# Side-chain swaps in a minibinder against a bacterial DUF6036 domain-containing protein

The target is a bacterial DUF6036 domain-containing protein: MLNRLKDVFESFQKHEVRYIVIGGIAAVLYGVPRATFDLDILIEASPENTQHLLDALLDAGIGTASLTNVDEILSNEITIFKDRVRIDVQTSTPGLRFQDAWNRRTTLEYQGQSFYVVSREDLISSKKAAGRDVDLHDVRLLQLPIKEDDV

The starting design is a 70-residue minibinder: GVTETYTLEADPTGLRWRLTYALRDDEDPDDVKSITIYVVYTEEELEQLTVEEIFQLSKADIEPERYLLQ

Folding the sequences together gives this model.
């Protein structure tokens, strides 16, 4: 799951991108049992951060980032780069303010590479605000007590 | 009502494509919500795809009902 994304997270760190992993990968990390390989991120929707993001994507070999620019990303609700991996960039998401979610973010590590993930509480709030059947199903699973049974 | 538009473009190499979905409120035409997808293909993959197939695959990947049409 995370092997294909490690170099993307490395580049995000190198370029000081302010981002938070949300969506399916975040849900799986909190124990929701489903397959997902798309990286969904919420970014700080500022011109400086968006330029850092584009630089980081290009440096990580996501050549499709050359087709867009800062103003276009900021004008879209979602920009999807379907490249060697799929990365969905959201400039906003229901139920979350970027700065508040950033302050509550969880830092995880995979094979020496740190990356930022939305908190469990904020993931639940965002999925409730989105309100689609799949999101509400995830909420039910996210609210179950977590056991260390599968360690 | 609403007006939905799709715009498909290729880069100069023909290997990289973008599809923009835009939803405009007919009663407030300055209120546009949009999703853009960028896709890369190998030359081998493109030999097996028509422009219409590229459009339909990209459209399916956007899934606007999950993000904009609540």
């Amino acid at each position: 799951m995370l092997n294909r994304l490690k170099d993307v997270f490395e580049s995000f760190q190198k370029h000081e991108v302010r981002y938070i992993v949300i969506g399916g990968i975040a849900a799986v990390l909190y124990g929701v049992p489903r397959a997902t390989f798309d990286l969904d991120i919420l970014i700080e929707a500022s011109p400086e951060n968006t330029q850092h993001l584009l630089d980081a994507l290009l440096d990580a070999g996501i050549g499709t980032a050359s087709l867009t620019n800062v103003d276009e990303i900021l004008s879209n609700e979602i920009t999807i780069f379907k490249d060697r991996v799929r990365i969905d960039v959201q400039t906003s998401t229901p139920g979350l303010r970027f700065q508040d979610a950033w302050n509550r973010r969880t830092t995880l590590e995979y094979q020496g590479q740190s990356f930022y993930v939305v908190s469990r509480e904020d993931l639940i709030s965002s999925k409730k605000a989105a309100g689609r059947d799949v999101d509400l199903h995830d909420v039910r699973l996210l609210q179950l007590p977590i056991k260390e049974d599968d360690v | 009502g609403v007006t939905e538009t799709y715009t498909l473009e290729a880069d100069p190499t023909g290997l990289r494509w973008r599809l923009t979905y835009a939803l405009r409120d007919d009663e407030d035409p300055d209120d546009v919500k949009s999703i853009t997808i960028y896709v890369v293909y190998t030359e081998e993959e493109l030999e097996q795809l028509t422009v219409e197939e590229i459009f339909q695959l990209s459209k399916a990947d956007i899934e606007p009902e999950r993000y904009l049409l609540q």

The site centres on a target strand, I78 to K82, which pairs with strand 3 of the binder. Binder strand 2 faces target L67 and E72, while binder helix 2 reaches target R86 and R132. All structures and outcomes here reflect a model's predictions, not laboratory measurements. Each candidate is compared with the incumbent, the best design so far, and swaps always name binder residues.

## V40P

After V40P, predicted affinity is far lower. Valine on strand 3 rests against target T64 and D83, whereas the proline candidate cannot be placed reliably. Proline may strain the strand in this sequence context, but no contacts are available to confirm that.

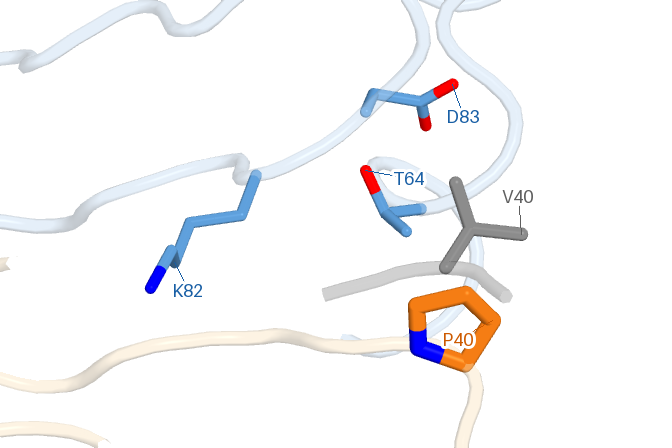
V40P near target T64, K82 and D83, with the old side chain gray, the new one orange and target residues blue. Only one of the repeated predictions is pictured each time, with dashes for its possible hydrogen bonds; some don't hold up in repeat predictions, and the text doesn't count them.

## Y38F

In the computational screen, Y38F is predicted to strengthen binding, and it is carried forward. Both rings lie against target T64, L67, T68, T79 and F81, but phenylalanine gives up hydrogen bonds to target T68 and E72. Those bonds perhaps fail to repay the cost of burying a hydroxyl.

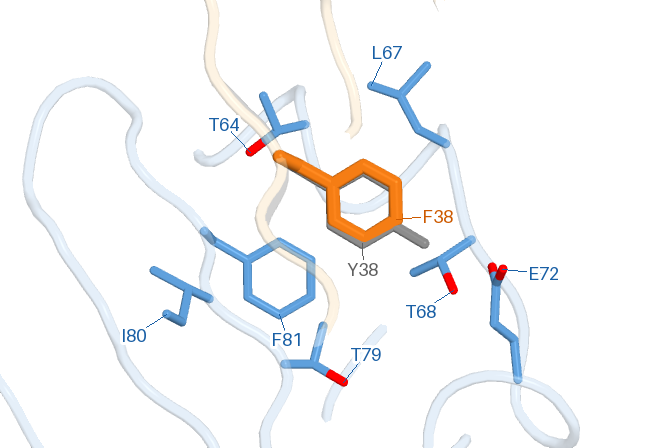
Y38F among target T64, L67, T68, E72, T79 and F81.

## R16W+I35N+T36Y

According to the model, R16W+I35N+T36Y likely diminishes binding greatly, leaving no credible complex. In the incumbent, I35 contacts target I78 and I80, T36 hydrogen-bonds to target N76, and R16 meets target S66 and L67. Added polarity or bulk could disrupt the strand pairing, though no swap can be blamed individually.

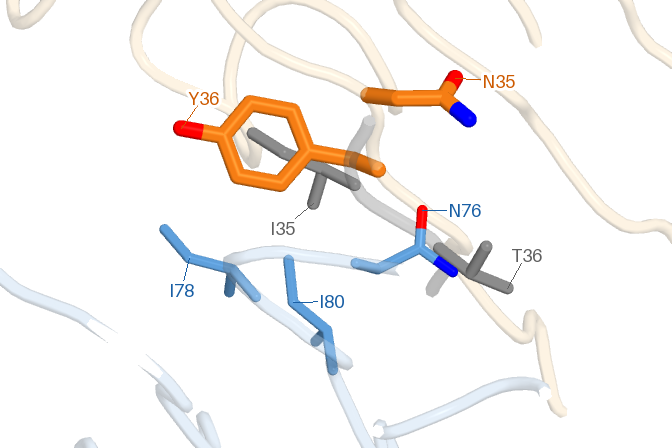
T36Y and I35N near target N76, I78 and I80.

## I62T

In the I62T variant, modelled recognition of the target is far poorer, with no dependable placement. I62 on helix 2 only grazes target I80, so its contacts do not explain the loss. It may instead support the binder's own fold.

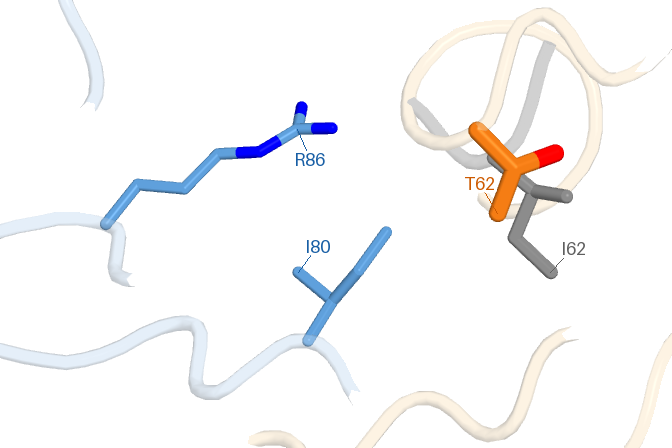
I62T near target I80 and R86.

## F38S

After F38S, computed affinity is lower. Without the ring, contacts with target T64, L67, T68 and F81 disappear. The binder shifts, and this residue's backbone pairs with target I78 and I80 instead of I80 and K82, suggesting that the ring holds the strands in register.

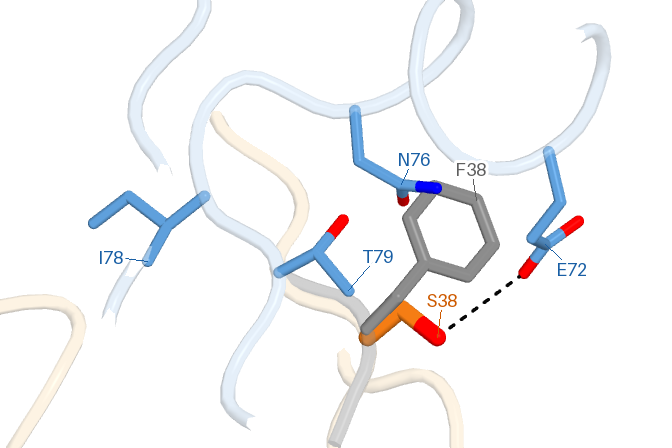
F38S near target E72, N76, I78 and T79, with the old binder laid onto the new pose.

## V40D

V40D is predicted to leave binding about unchanged, and valine stays. Aspartate still touches target T64 but brings a negative charge near target D83. This end of the strand appears tolerant even of an unfavorable charge.

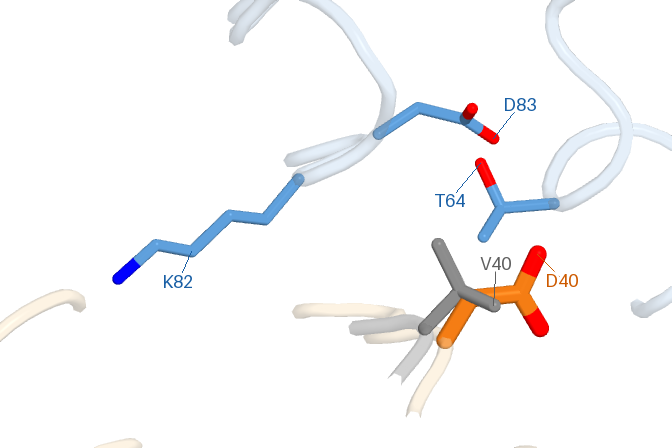
V40D beside target T64, K82 and D83.

## I37L

The model indicates that I37L likely has little effect on binding, so it is not kept. Either isomer reaches from strand 3 to target I80, apparently supplying equivalent hydrophobic contact.

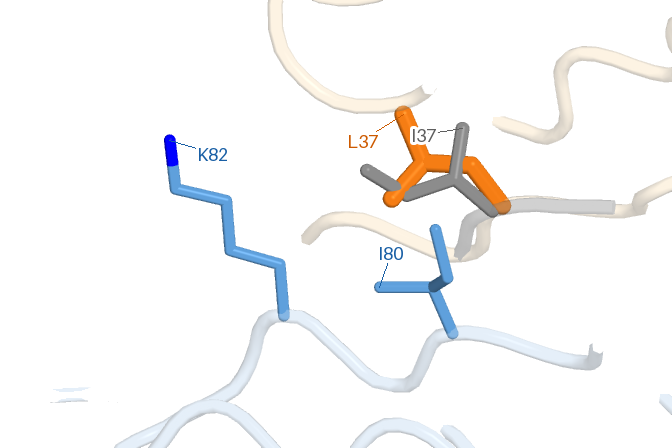
I37L beside target I80 and K82.

## R16N

In the R16N variant, predicted recognition improves, making it the incumbent. This strand 2 position loses a hydrogen bond to target S66 and retains contact with target L67. No new contact explains the gain; a long, charged side chain may simply be costly beside leucine.

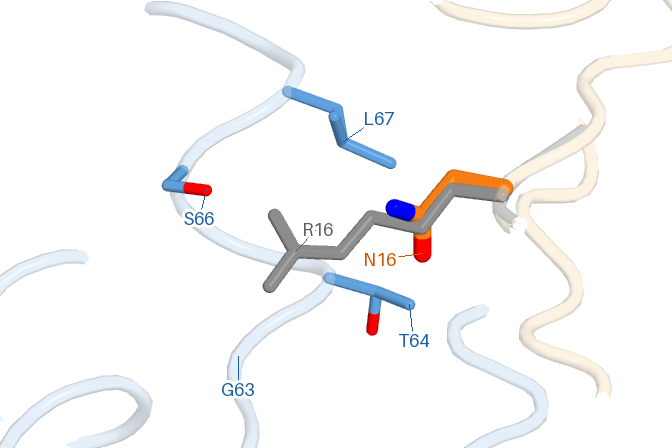
R16N near target G63, T64, S66 and L67.

## R18Y

After R18Y, expected affinity is lower. Arginine on strand 2 forms a salt bridge with target E72, while tyrosine finds no lasting partner. The lost charge pair, a poorly accommodated ring, or both could be responsible.

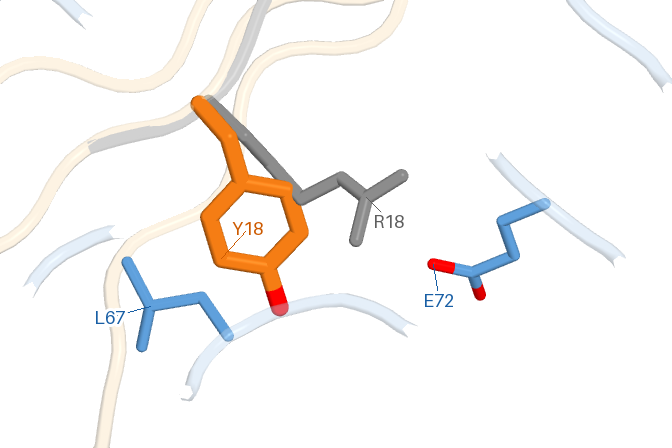
R18Y near target L67 and E72.

## N16V

In the screen, N16V is predicted to leave binding much the same, and asparagine remains. Valine touches target T64 as well as L67, but binder V40 loses its contact with that threonine. Compact, uncharged residues seem to suit position 16, whether polar or not.

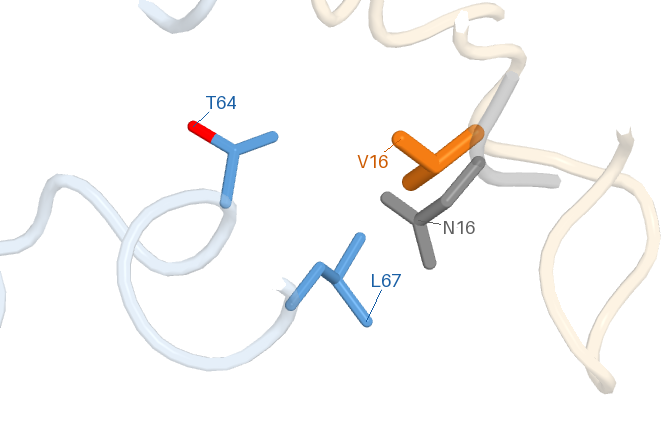
N16V beside target T64 and L67.

## S34N

By the model's account, S34N likely makes no appreciable difference to binding and is set aside. A hydrogen bond to target N76 becomes a packing contact, while backbone pairing with target E77 persists. The backbone probably matters more at this strand 3 position.

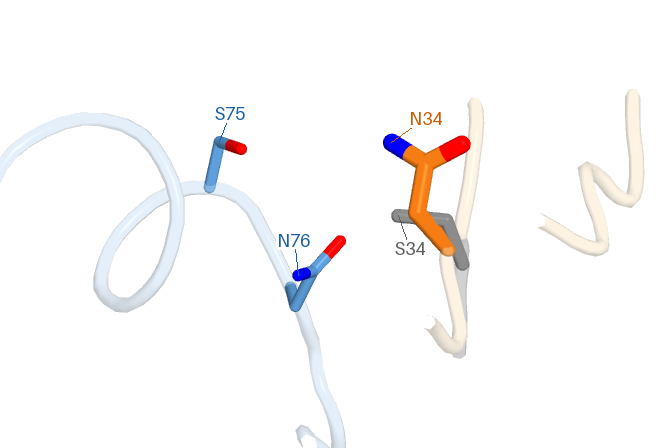
S34N beside target S75 and N76.

## Y67P

In the Y67P variant, computed recognition is improved, and the swap is retained. Tyrosine on helix 2 leans on target I78, whereas proline meets target R132. Binder S34 gains backbone bonds to target E77 and I78, and binder I35 gains contact with target I80. Removing the large ring may let the strands pair more fully.

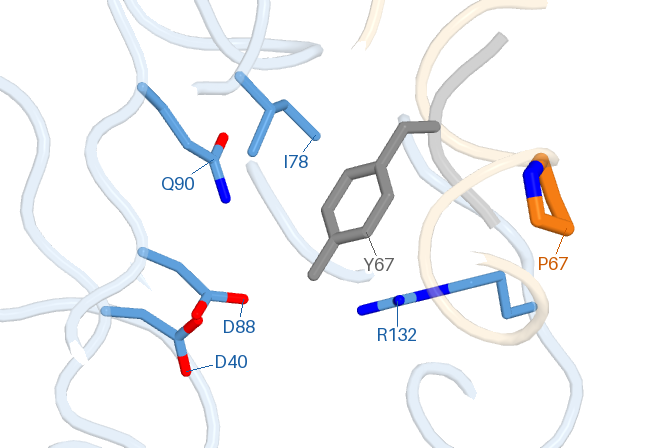
Y67P among target D40, I78, D88, Q90 and R132.

## R18N+S34Y+D61S

After R18N+S34Y+D61S, predicted affinity is about the same, and the incumbent stands. N18 loses the salt bridge to target E72, and S61 trades bridges to target K82 and R86 for a hydrogen bond to that lysine. Y34 preserves the backbone pairing and lies against target N76. Either these bridges are dispensable or the swaps offset one another.

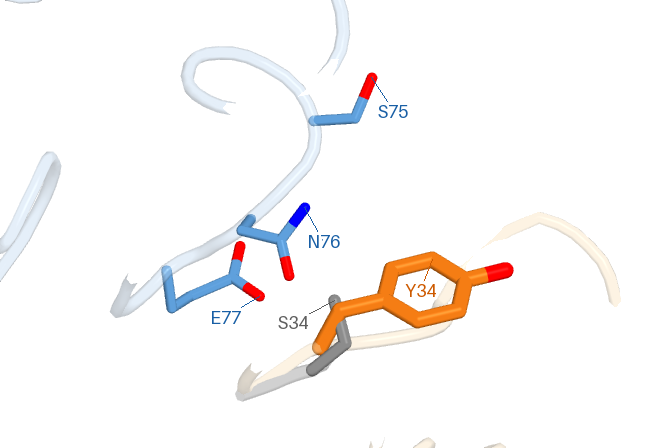
S34Y beside target S75, N76 and E77.

## I35E

I35E is predicted to weaken binding severely. Glutamate still contacts target I78 and I80, but burying a carboxylate against these hydrophobic residues is probably expensive. Elsewhere, binder S34 loses a backbone bond to target E77, and binder E65 loses salt bridges to target R86 and R132.

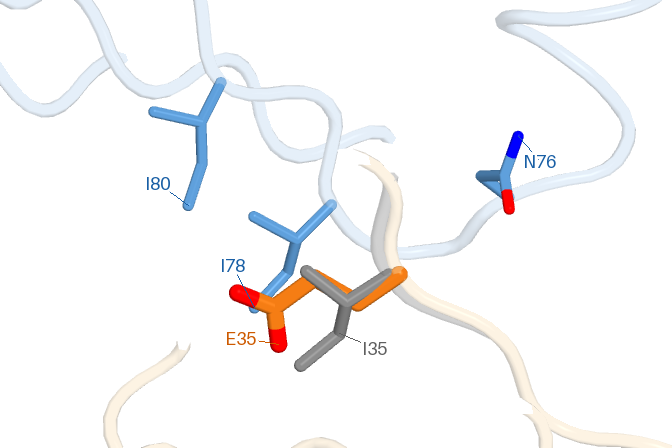
I35E near target N76, I78 and I80.

## I62T with N16 and P67 in place

From what the model says, I62T likely diminishes binding sharply in this background too. The marginal contact with target I80 again gives way to an uncertain complex, consistent with a structural role for isoleucine.

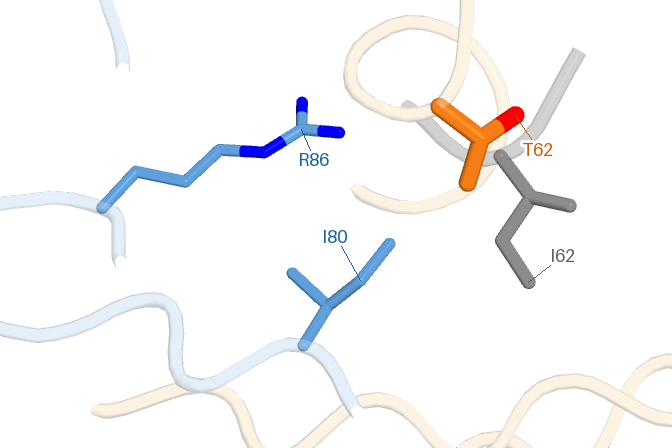
I62T with target I80 and R86.

## V40P+E65K+Q70H

In the V40P+E65K+Q70H variant, predicted recognition is improved, and all three swaps are carried forward. On helix 2, E65 bridges to target R86 and R132 but sits near the acidic target residues D38, D40 and D88. Lysine forms salt bridges with all three aspartates and touches target I78, despite the nearby positive charge of target R86.

P40 keeps the contact with target T64, and binder loop position 70 has no consistent partner before or after. Charge matching is therefore the most plausible explanation, although E65K is not tested alone. Proline at 40, so damaging in the starting design, is tolerated here.

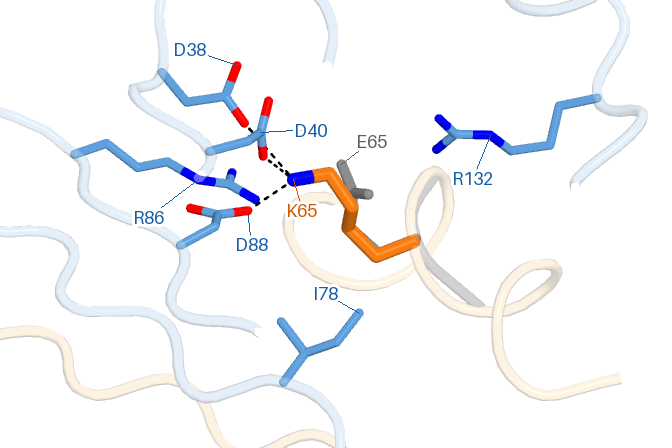
E65K among target D38, D40, I78, R86, D88 and R132.

## S34H

After S34H, modelled affinity is essentially the same, so serine stays. Histidine rests on target N76 instead of hydrogen-bonding to it, and the bonds to the backbone of target S75, E77 and I78 survive. Side-chain identity again seems secondary here.

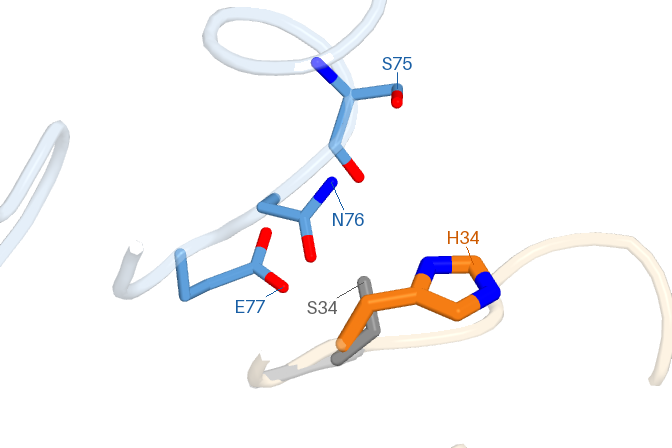
S34H beside target S75, N76 and E77.

## P64G

In the screen, P64G is predicted to leave binding roughly unchanged and is not adopted. Both residues make a backbone hydrogen bond from helix 2 to target R132, which evidently does not require the proline ring.

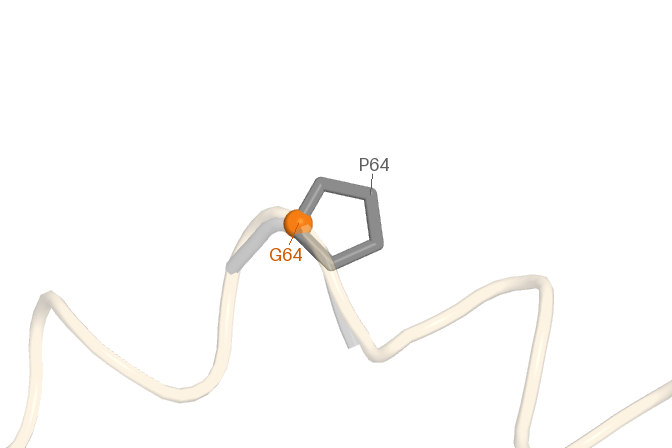
P64G, with no target residue close enough to be drawn.

## K33R+I62P+L68V

The model suggests that K33R+I62P+L68V likely diminishes binding greatly, and it finds no convincing arrangement. In the incumbent, K33 touches target E77, I62 brushes target I80, and L68 nestles against target I78, P94 and R132. A helix-breaking proline at the sensitive position 62 is a reasonable suspect, but the other swaps may contribute.

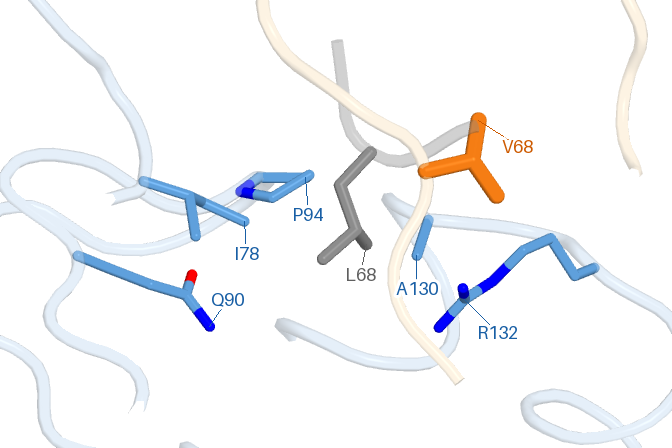
L68V among target I78, Q90, P94, A130 and R132.

## R16N+Y38F+V40P+E65K+Y67P+Q70H

The best design overall carries these six swaps, has a confidently modelled interface and is predicted to bind far better than the start. Its sequence is: GVTETYTLEADPTGLNWRLTYALRDDEDPDDVKSITIFVPYTEEELEQLTVEEIFQLSKADIEPKRPLLH

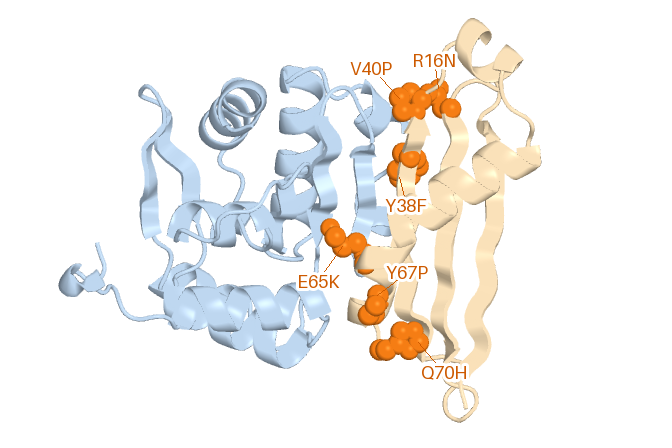
The final complex, with the target pale blue, the binder pale orange and side chains that differ from the start as orange spheres.

The predictions favor a binder strand paired with target E77 to K82 and secured by hydrophobic side chains: isoleucine at 35, isoleucine or leucine at 37, and phenylalanine at 38. Around it, they favor a compact neutral residue at 16, proline at 67 and, on evidence from a combined swap, lysine at 65 facing the target's aspartates. Isoleucine at 62 is worth preserving despite its slight contact, and arginine suits 18 better than tyrosine. Binder positions 34 and 64 accept the alternatives tried.

The predictions disfavor a negative charge at 35, serine in place of the ring at 38, threonine at 62, and proline at 40 as a lone change to the starting design.